User: The target is the bacterial medium/long-chain acyl-CoA thioesterase YigI.

Target sequence: MDIVSRVQESFDRQTFLKSMGARLDTVEEGKVSIYLEKNENLTQQTGFLHAGVTTSIADSAAGYAALTMLPEGCEVLSIEFKVNLLRPAASDRFLATGRVIKAGKQVSVVEADVVDLDSGKQVLQFQGTMIAVNP

Starting minibinder: DDEDELIFITIIIDADGEIDTYTRTTEIDKNDPIPDLDVSTFIFIDDDGDTIIVIRISIRILK

Modelled complex:
Amino acid sequence: MDIVSRVQESFDRQTFLKSMGARLDTVEEGKVSIYLEKNENLTQQTGFLHAGVTTSIADSAAGYAALTMLPEGCEVLSIEFKVNLLRPAASDRFLATGRVIKAGKQVSVVEADVVDLDSGKQVLQFQGTMIAVNP
Amino acid sequence: DDEDELIFITIIIDADGEIDTYTRTTEIDKNDPIPDLDVSTFIFIDDDGDTIIVIRISIRILK
């Protein structure tokens, strides 16, 4: 199975991301992006997109990026991450792009960014470590 | 405009003592409350008992 189909099939089972209205955008070896439009169920109390939402799409994009580097049948779990919230997520359209920094057999170091597509500015930086698990 | 640079540095030290360094730069609004310097360290021991050290540094460059 090619990496695009592998990631898409996994993404289709992600009920949490699907409930937010997130969509898989691009899939390349070591690089995956996820698109999201803001809606009323995703805002925090002052009307910005909730930081948990931007964090979740960054984490998932980075995790799928790591998955593309692993043998078929492997799954990926986050073991730790840090985010920096750089700007309020004030506009409507967002893109998370995850990248593998260093691919390991068991452990991958990853990063992601979330960009506000309306302003062109980055709202979140994600840095994380993913672990491969065999089914 | 009126922006500062924020530089993210990731240093990875594997069990063989190999050191890899990765850098990413973004811009933030001037006077954003993000600290000028932040350092965090993560240490992981894999299934073989080998230690992997990840050091994450962010540095703000005032313009």

All structures and outcomes here come from computed predictions, not from measurements.

The first mutant carries I19T and E27D. Binder I19 has no stable target contact, while E27 hydrogen-bonds through its backbone to target R87. Is it expected to keep, gain or lose binding?

Expert: It is expected to keep it, so the start remains the best design so far. T19 also lacks a partner, and D27 retains the bond to R87, probably because a backbone bond depends little on side-chain length.

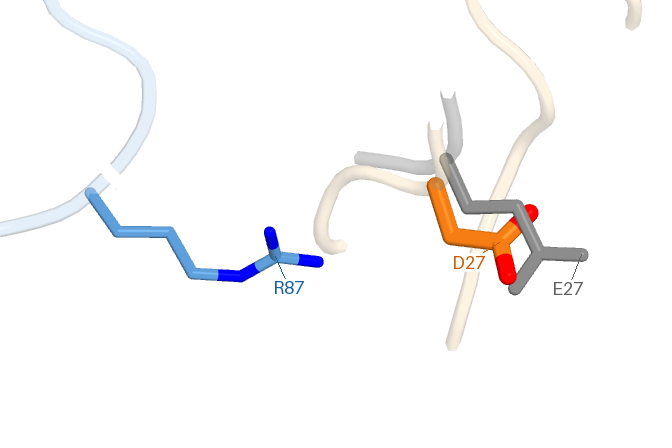
E27D beside target R87, with the old side chain gray, the new one orange and target residues blue. Only one of the repeated predictions is pictured each time, with dashes for its possible hydrogen bonds; only those that persist from model to model count as bonds in the text.

User: Characterise the effect of F8V with F42W. F8 rests against target N84 and Q125, and F42 against target I79, E80 and T129.

Expert: Unfavourable: predicted binding suffers. No reliable complex emerges. Valine may be too small or tryptophan too bulky, but their effects cannot be separated.

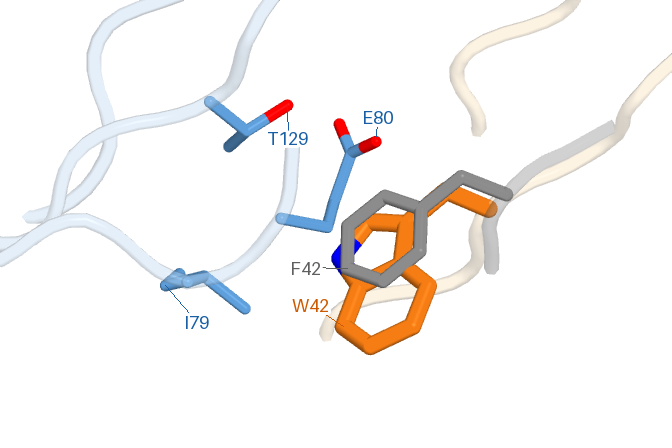
F42W with target I79, E80 and T129.

User: I12 lies against target K102 and V109. Judge I12E: does predicted binding drop?

Expert: Yes, it drops, and the binder's placement becomes uncertain. Glutamate could pair with lysine, but this spot probably needs a nonpolar group against V109 and the hydrocarbon stem of K102.

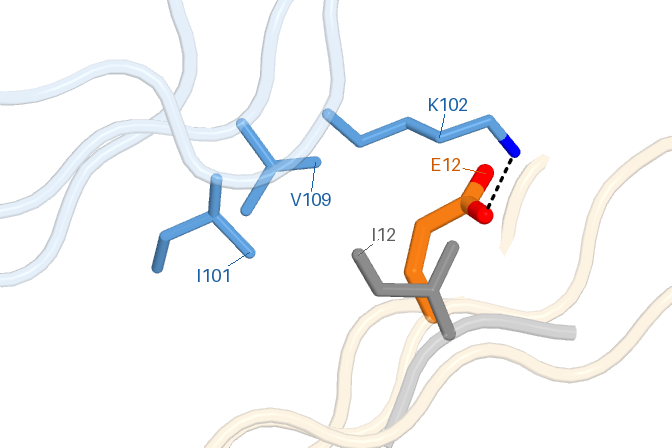
I12E with target I101, K102 and V109.

User: D46 only grazes target Q106. Were the binder to carry D46S, how would it fare?

Expert: Likely on par with the best design so far, which stays unchanged. S46 also just brushes Q106, and binder D47 loses its hydrogen bond to that residue, suggesting that this bond contributes little.

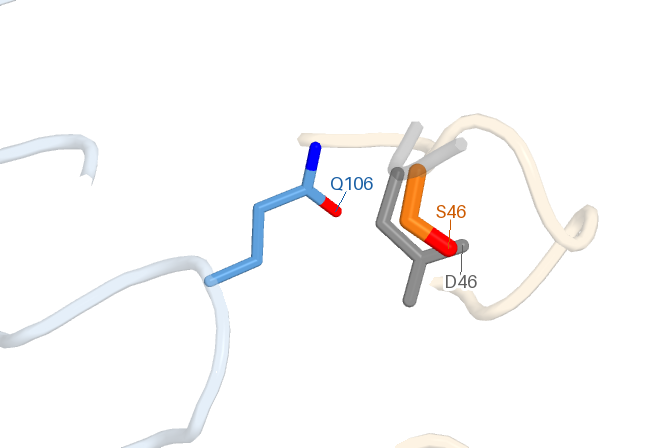
D46S beside target Q106.

User: Y22 leans on target I101 and hydrogen-bonds to its backbone. Would Y22L keep, gain or lose binding?

Expert: It is predicted to keep it, and is not carried forward. L22 loses the hydrogen bond but still covers I101, so nonpolar contact seems sufficient here.

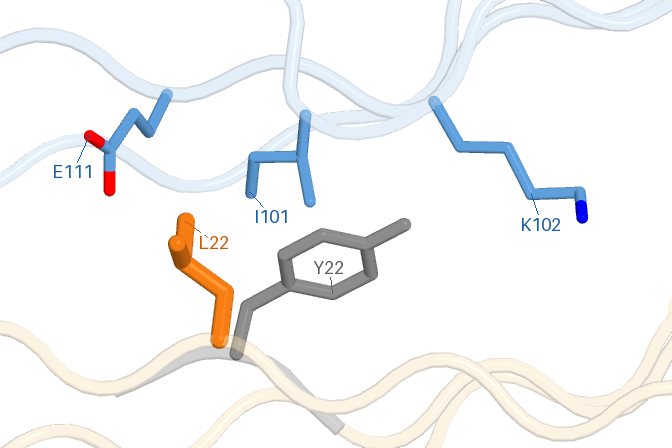
Y22L with target I101, K102 and E111.

User: D38 forms a salt bridge with target K82. What is the effect of D38S?

Expert: Unfavourable: modelled binding weakens. S38 hydrogen-bonds to K82, but a neutral hydroxyl probably cannot replace the attraction between opposite charges.

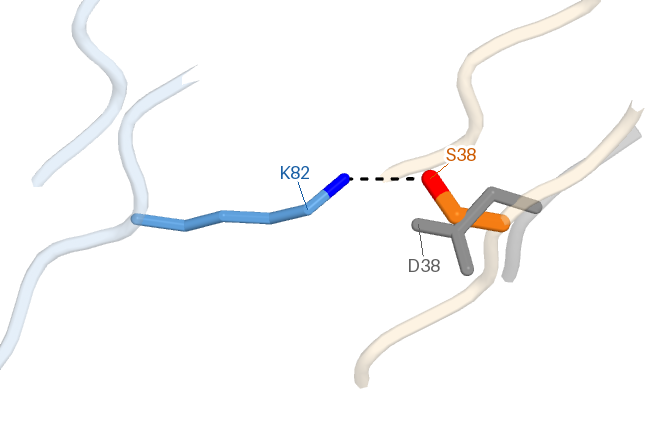
D38S beside target K82.

User: Judge F8T, which replaces the ring lying on target N84 and Q125. Does predicted binding drop?

Expert: Yes, it drops, leaving no dependable picture of the complex. Threonine is probably too short to cover these residues, a limitation that valine would share.

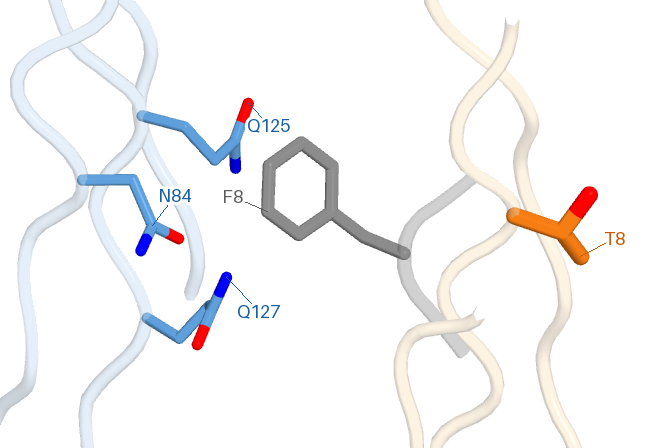
F8T with target N84, Q125 and Q127.

User: How would R24S, E27P and R56M fare together? R24 pairs with target E111 and touches the like-charged target R99, while E27's backbone bonds to target R87. R56 forms a salt bridge with target E80, lies on target Q127 and G128, and hydrogen-bonds to the G128 backbone and target T129.

Expert: Likely worse than the best design so far. The binder cannot be placed reliably. Removing the arginines sacrifices their salt bridges, and proline may distort the second strand, so any of these edits could contribute.

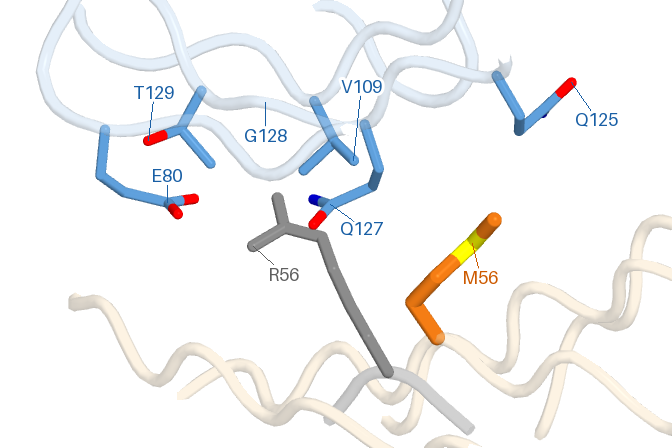
R56M with target E80, Q127, G128 and T129.

User: I52 only just reaches target V107. Is I52L expected to keep, gain or lose binding?

Expert: It is expected to keep it, so I52 stays. Leucine settles against V107, perhaps because it branches farther from the backbone, but the closer contact brings no clear advantage.

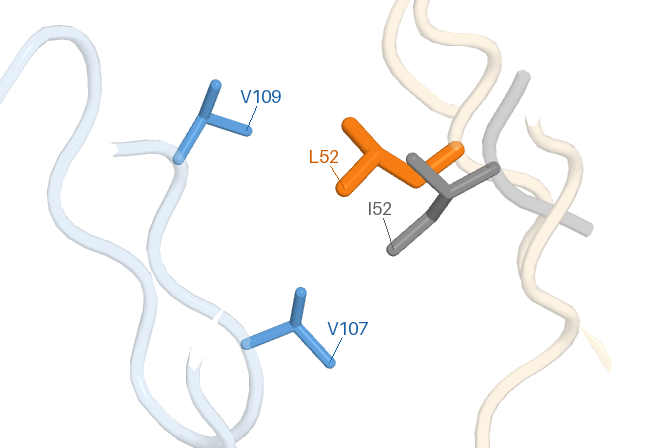
I52L with target V107 and V109.

User: Characterise D20K, I28Q and R56H together. D20 forms a salt bridge with target K102, I28 touches target L86, and R56 engages target E80 and Q127 through T129.

Expert: Unfavourable: computed binding suffers, and the bound arrangement is unresolved. Possible causes include K20 repelling K102, polar Q28 suiting L86 poorly, and the shorter, mostly neutral H56 failing to pair with E80.

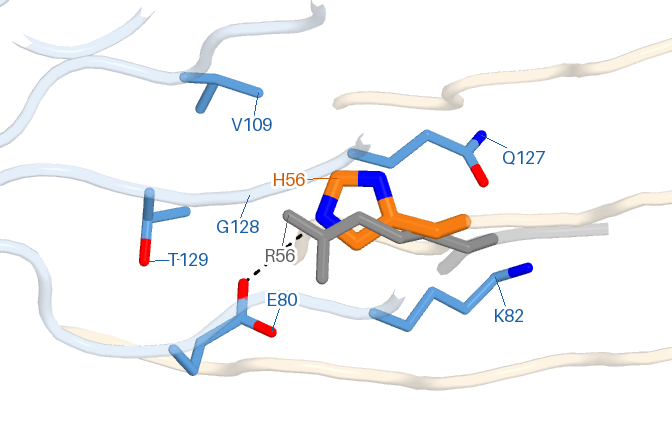
R56H with target E80, K82, Q127, G128 and T129.

User: Judge F8Y, at the phenylalanine resting on target N84 and Q125. Does predicted binding drop?

Expert: No, it climbs, and this mutant becomes the best design so far. Y8 preserves that packing, extends it to target Q127 and hydrogen-bonds to N84. Binder T26 also settles against target Q122, and binder I34 against N84. Tyrosine probably suits this amide-rich patch because it keeps a broad ring while offering a polar tip.

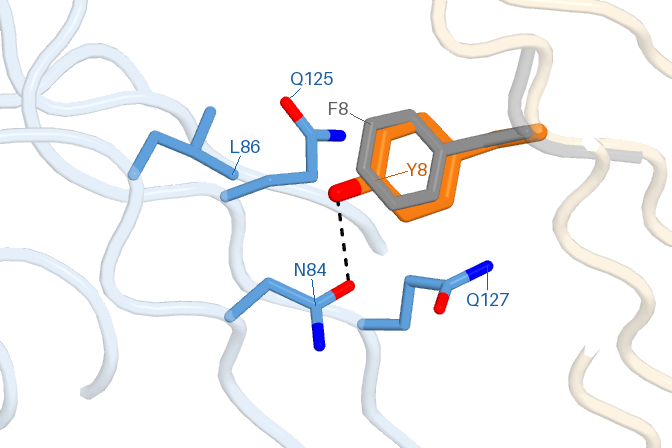
F8Y with target N84, L86, Q125 and Q127.

User: Were this Y8 design to carry T26V and S58V, how would it fare? T26 touches and hydrogen-bonds to target Q122, while S58 has no consistent target partner.

Expert: Likely far worse than the best design so far. No trustworthy complex is predicted. Both edits remove a hydroxyl, but the contacts do not explain so large a loss or show which edit causes it.

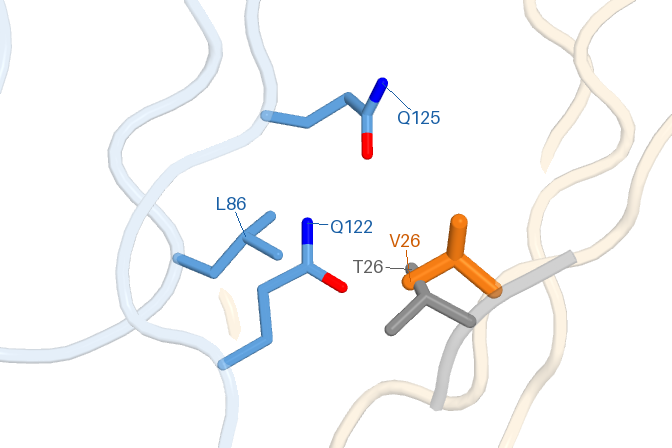
T26V with target L86, Q122 and Q125.

User: Would Y8N, D32N and R56T together keep, gain or lose binding? Y8 covers target N84, Q125 and Q127, D32 skims target L85 and L86, and R56 engages target E80 and Q127 through T129.

Expert: The mutant is predicted to lose binding. N8 hydrogen-bonds to N84, N32 to the backbone of L85 and L86, and T56 to Q127. However, the ring's packing and the E80 salt bridge disappear, and binder I34 leaves L86. Hydrogen bonds from small side chains apparently do not make up for those losses.

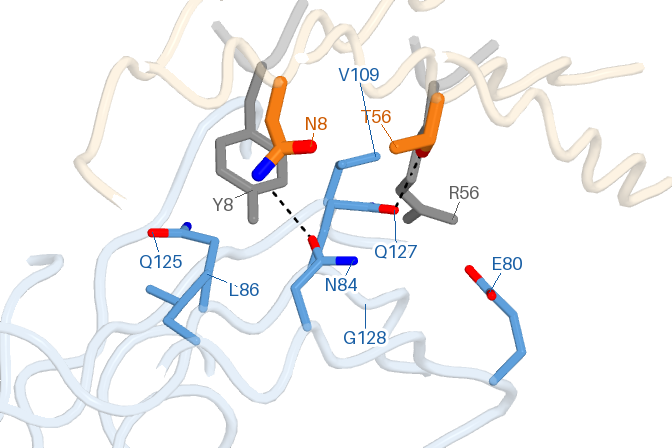
R56T and Y8N with target E80, N84, Q125 and Q127.

User: Characterise R24P, E27F and I34L together. R24 pairs with target E111, E27's backbone bonds to target R87, and I34 sits against target N84 and L86.

Expert: Strongly unfavourable: predicted binding suffers greatly, with no credible bound structure. Proline is a plausible cause, since it removes the charge and lacks the backbone NH used in strand pairing, but the other edits may share the blame.

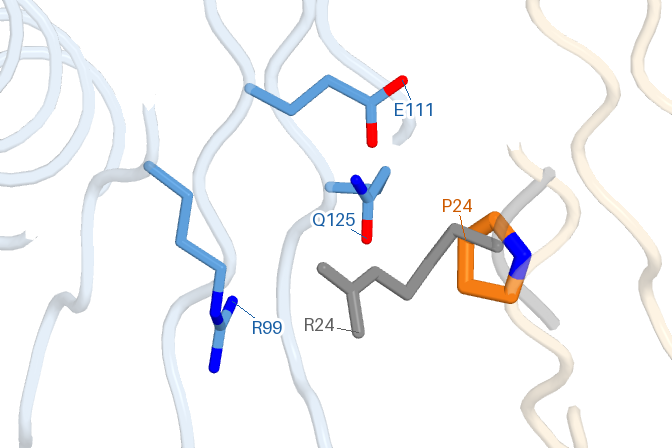
R24P with target R99, E111 and Q125.

User: Judge I52L on the Y8 design, where I52 makes no lasting target contact. Does predicted binding drop?

Expert: No, it holds steady, and the edit is not retained. L52 again meets target V107, while binder F44 loses contact with target Q106. The added packing seems insufficient alone.

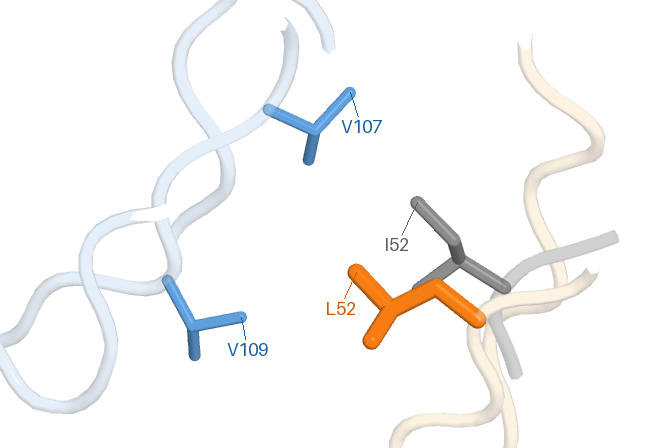
I52L beside target V107 and V109.

User: How would I28L with R56P fare? I28 rests on target L86, and R56 links target E80 with the stretch from Q127 to T129.

Expert: Likely far worse than the best design so far. The binder's position is uncertain. Proline cannot make arginine's bonds and may disrupt the fourth strand. Every mutant replacing R56 has fared worse, although each also carries other edits.

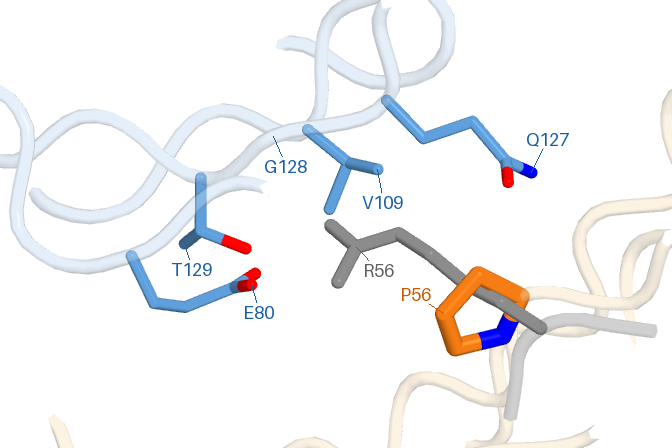
R56P with target E80, Q127, G128 and T129.

User: Neither S40 nor I52 consistently touches the target. Is S40Q with I52L expected to keep, gain or lose binding?

Expert: It is expected to gain greatly, and both edits join Y8 in the best design so far. Q40 brushes target K82 and L52 meets target V107. Binder F44 picks up target T129, while binder F42 leaves target I79 and T129. Since I52L alone is neutral, S40Q appears to make the difference, at least alongside L52. Its faint contact does not explain the size of the gain.

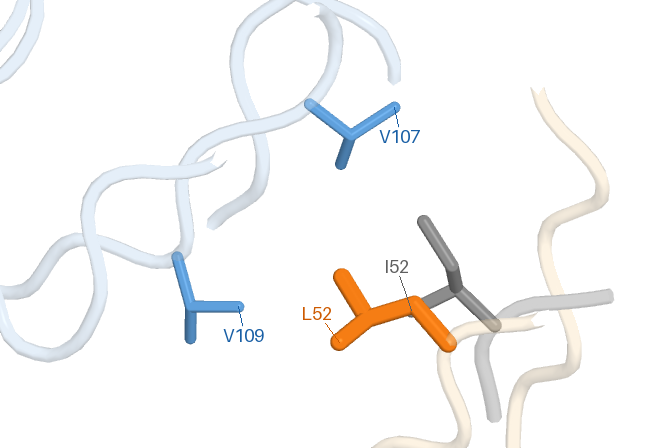
I52L with target V107 and V109.

User: Characterise I28A, which shortens the side chain resting on target L86.

Expert: Unfavourable: modelled binding suffers, so I28 stays. A28 no longer reaches L86 and only grazes target R87, probably leaving the nonpolar leucine less well covered.

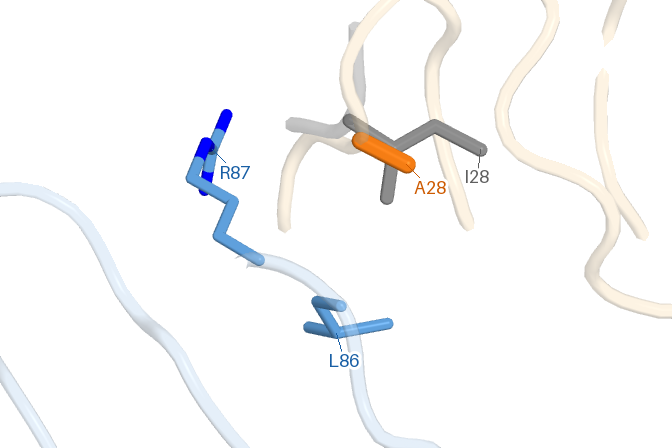
I28A with target L86 and R87.

User: Judge T26V, I28A and D32A together. T26 hydrogen-bonds to target Q122, I28 lies on target L86, and D32 scarcely reaches that leucine. Does predicted binding drop?

Expert: No, it climbs, and all three edits are carried forward. V26, A28 and A32 gather around L86, with V26 also touching Q122. Binder D29 trades its salt bridge with target R87 for a backbone-to-backbone hydrogen bond with L86. Binder L6 now lies against target N84, where Y8 keeps only its hydrogen bond.

Small nonpolar side chains may together let this segment fit closely around L86. I28A is unfavourable alone, as is T26V paired with S58V, so the benefit seems to depend on the neighbours, and no single edit earns the credit.

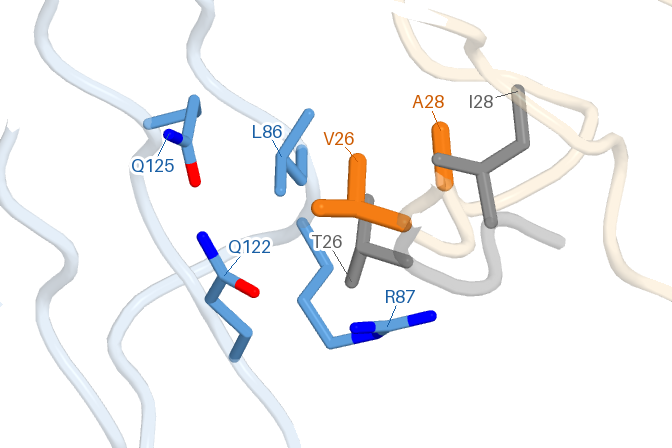
T26V and I28A with target L86, R87, Q122 and Q125.

User: Which design is best overall?

Expert: The one carrying F8Y, T26V, I28A, D32A, S40Q and I52L. It ranks far above the start, and its interface is confidently predicted.

Its sequence: DDEDELIYITIIIDADGEIDTYTRTVEADKNAPIPDLDVQTFIFIDDDGDTLIVIRISIRILK

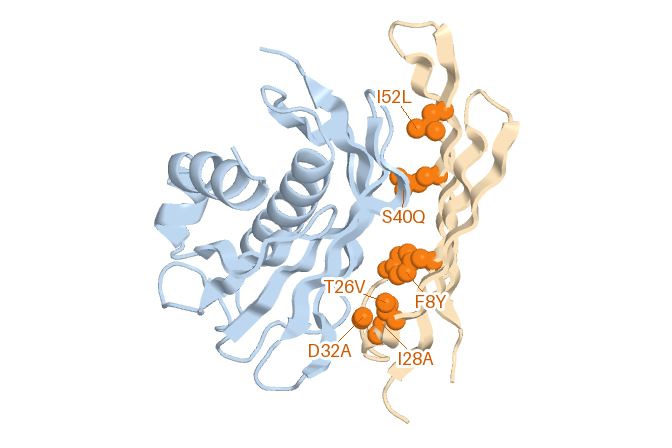
The whole final complex, with the target pale blue, the binder pale orange and side chains that differ from the start as orange spheres.

User: What does this target want from a binder?

Expert: The predictions favour strands that cover the target's nonpolar patches and match its charges. Single edits give the clearest evidence: tyrosine at binder position 8 against target N84, Q125 and Q127, a nonpolar residue at 12 against target K102 and V109, and an acid at 38 opposite target K82. At 22, either tyrosine or leucine serves to cover target I101.

Combined edits support compact nonpolar residues at binder positions 26, 28 and 32 around target L86, and glutamine at 40 alongside leucine at 52, the latter on target V107. Less directly, they favour keeping arginines at 24 and 56 to pair with target E111 and E80, respectively.

The predictions argue against small residues at 8, an acid at 12, removing the charge at 38, and shrinking 28 on its own. Prolines in the contacting strands also look risky, as does replacing binder S58, which hydrogen-bonds to target K82 in the final model, though neither kind of edit is tested alone.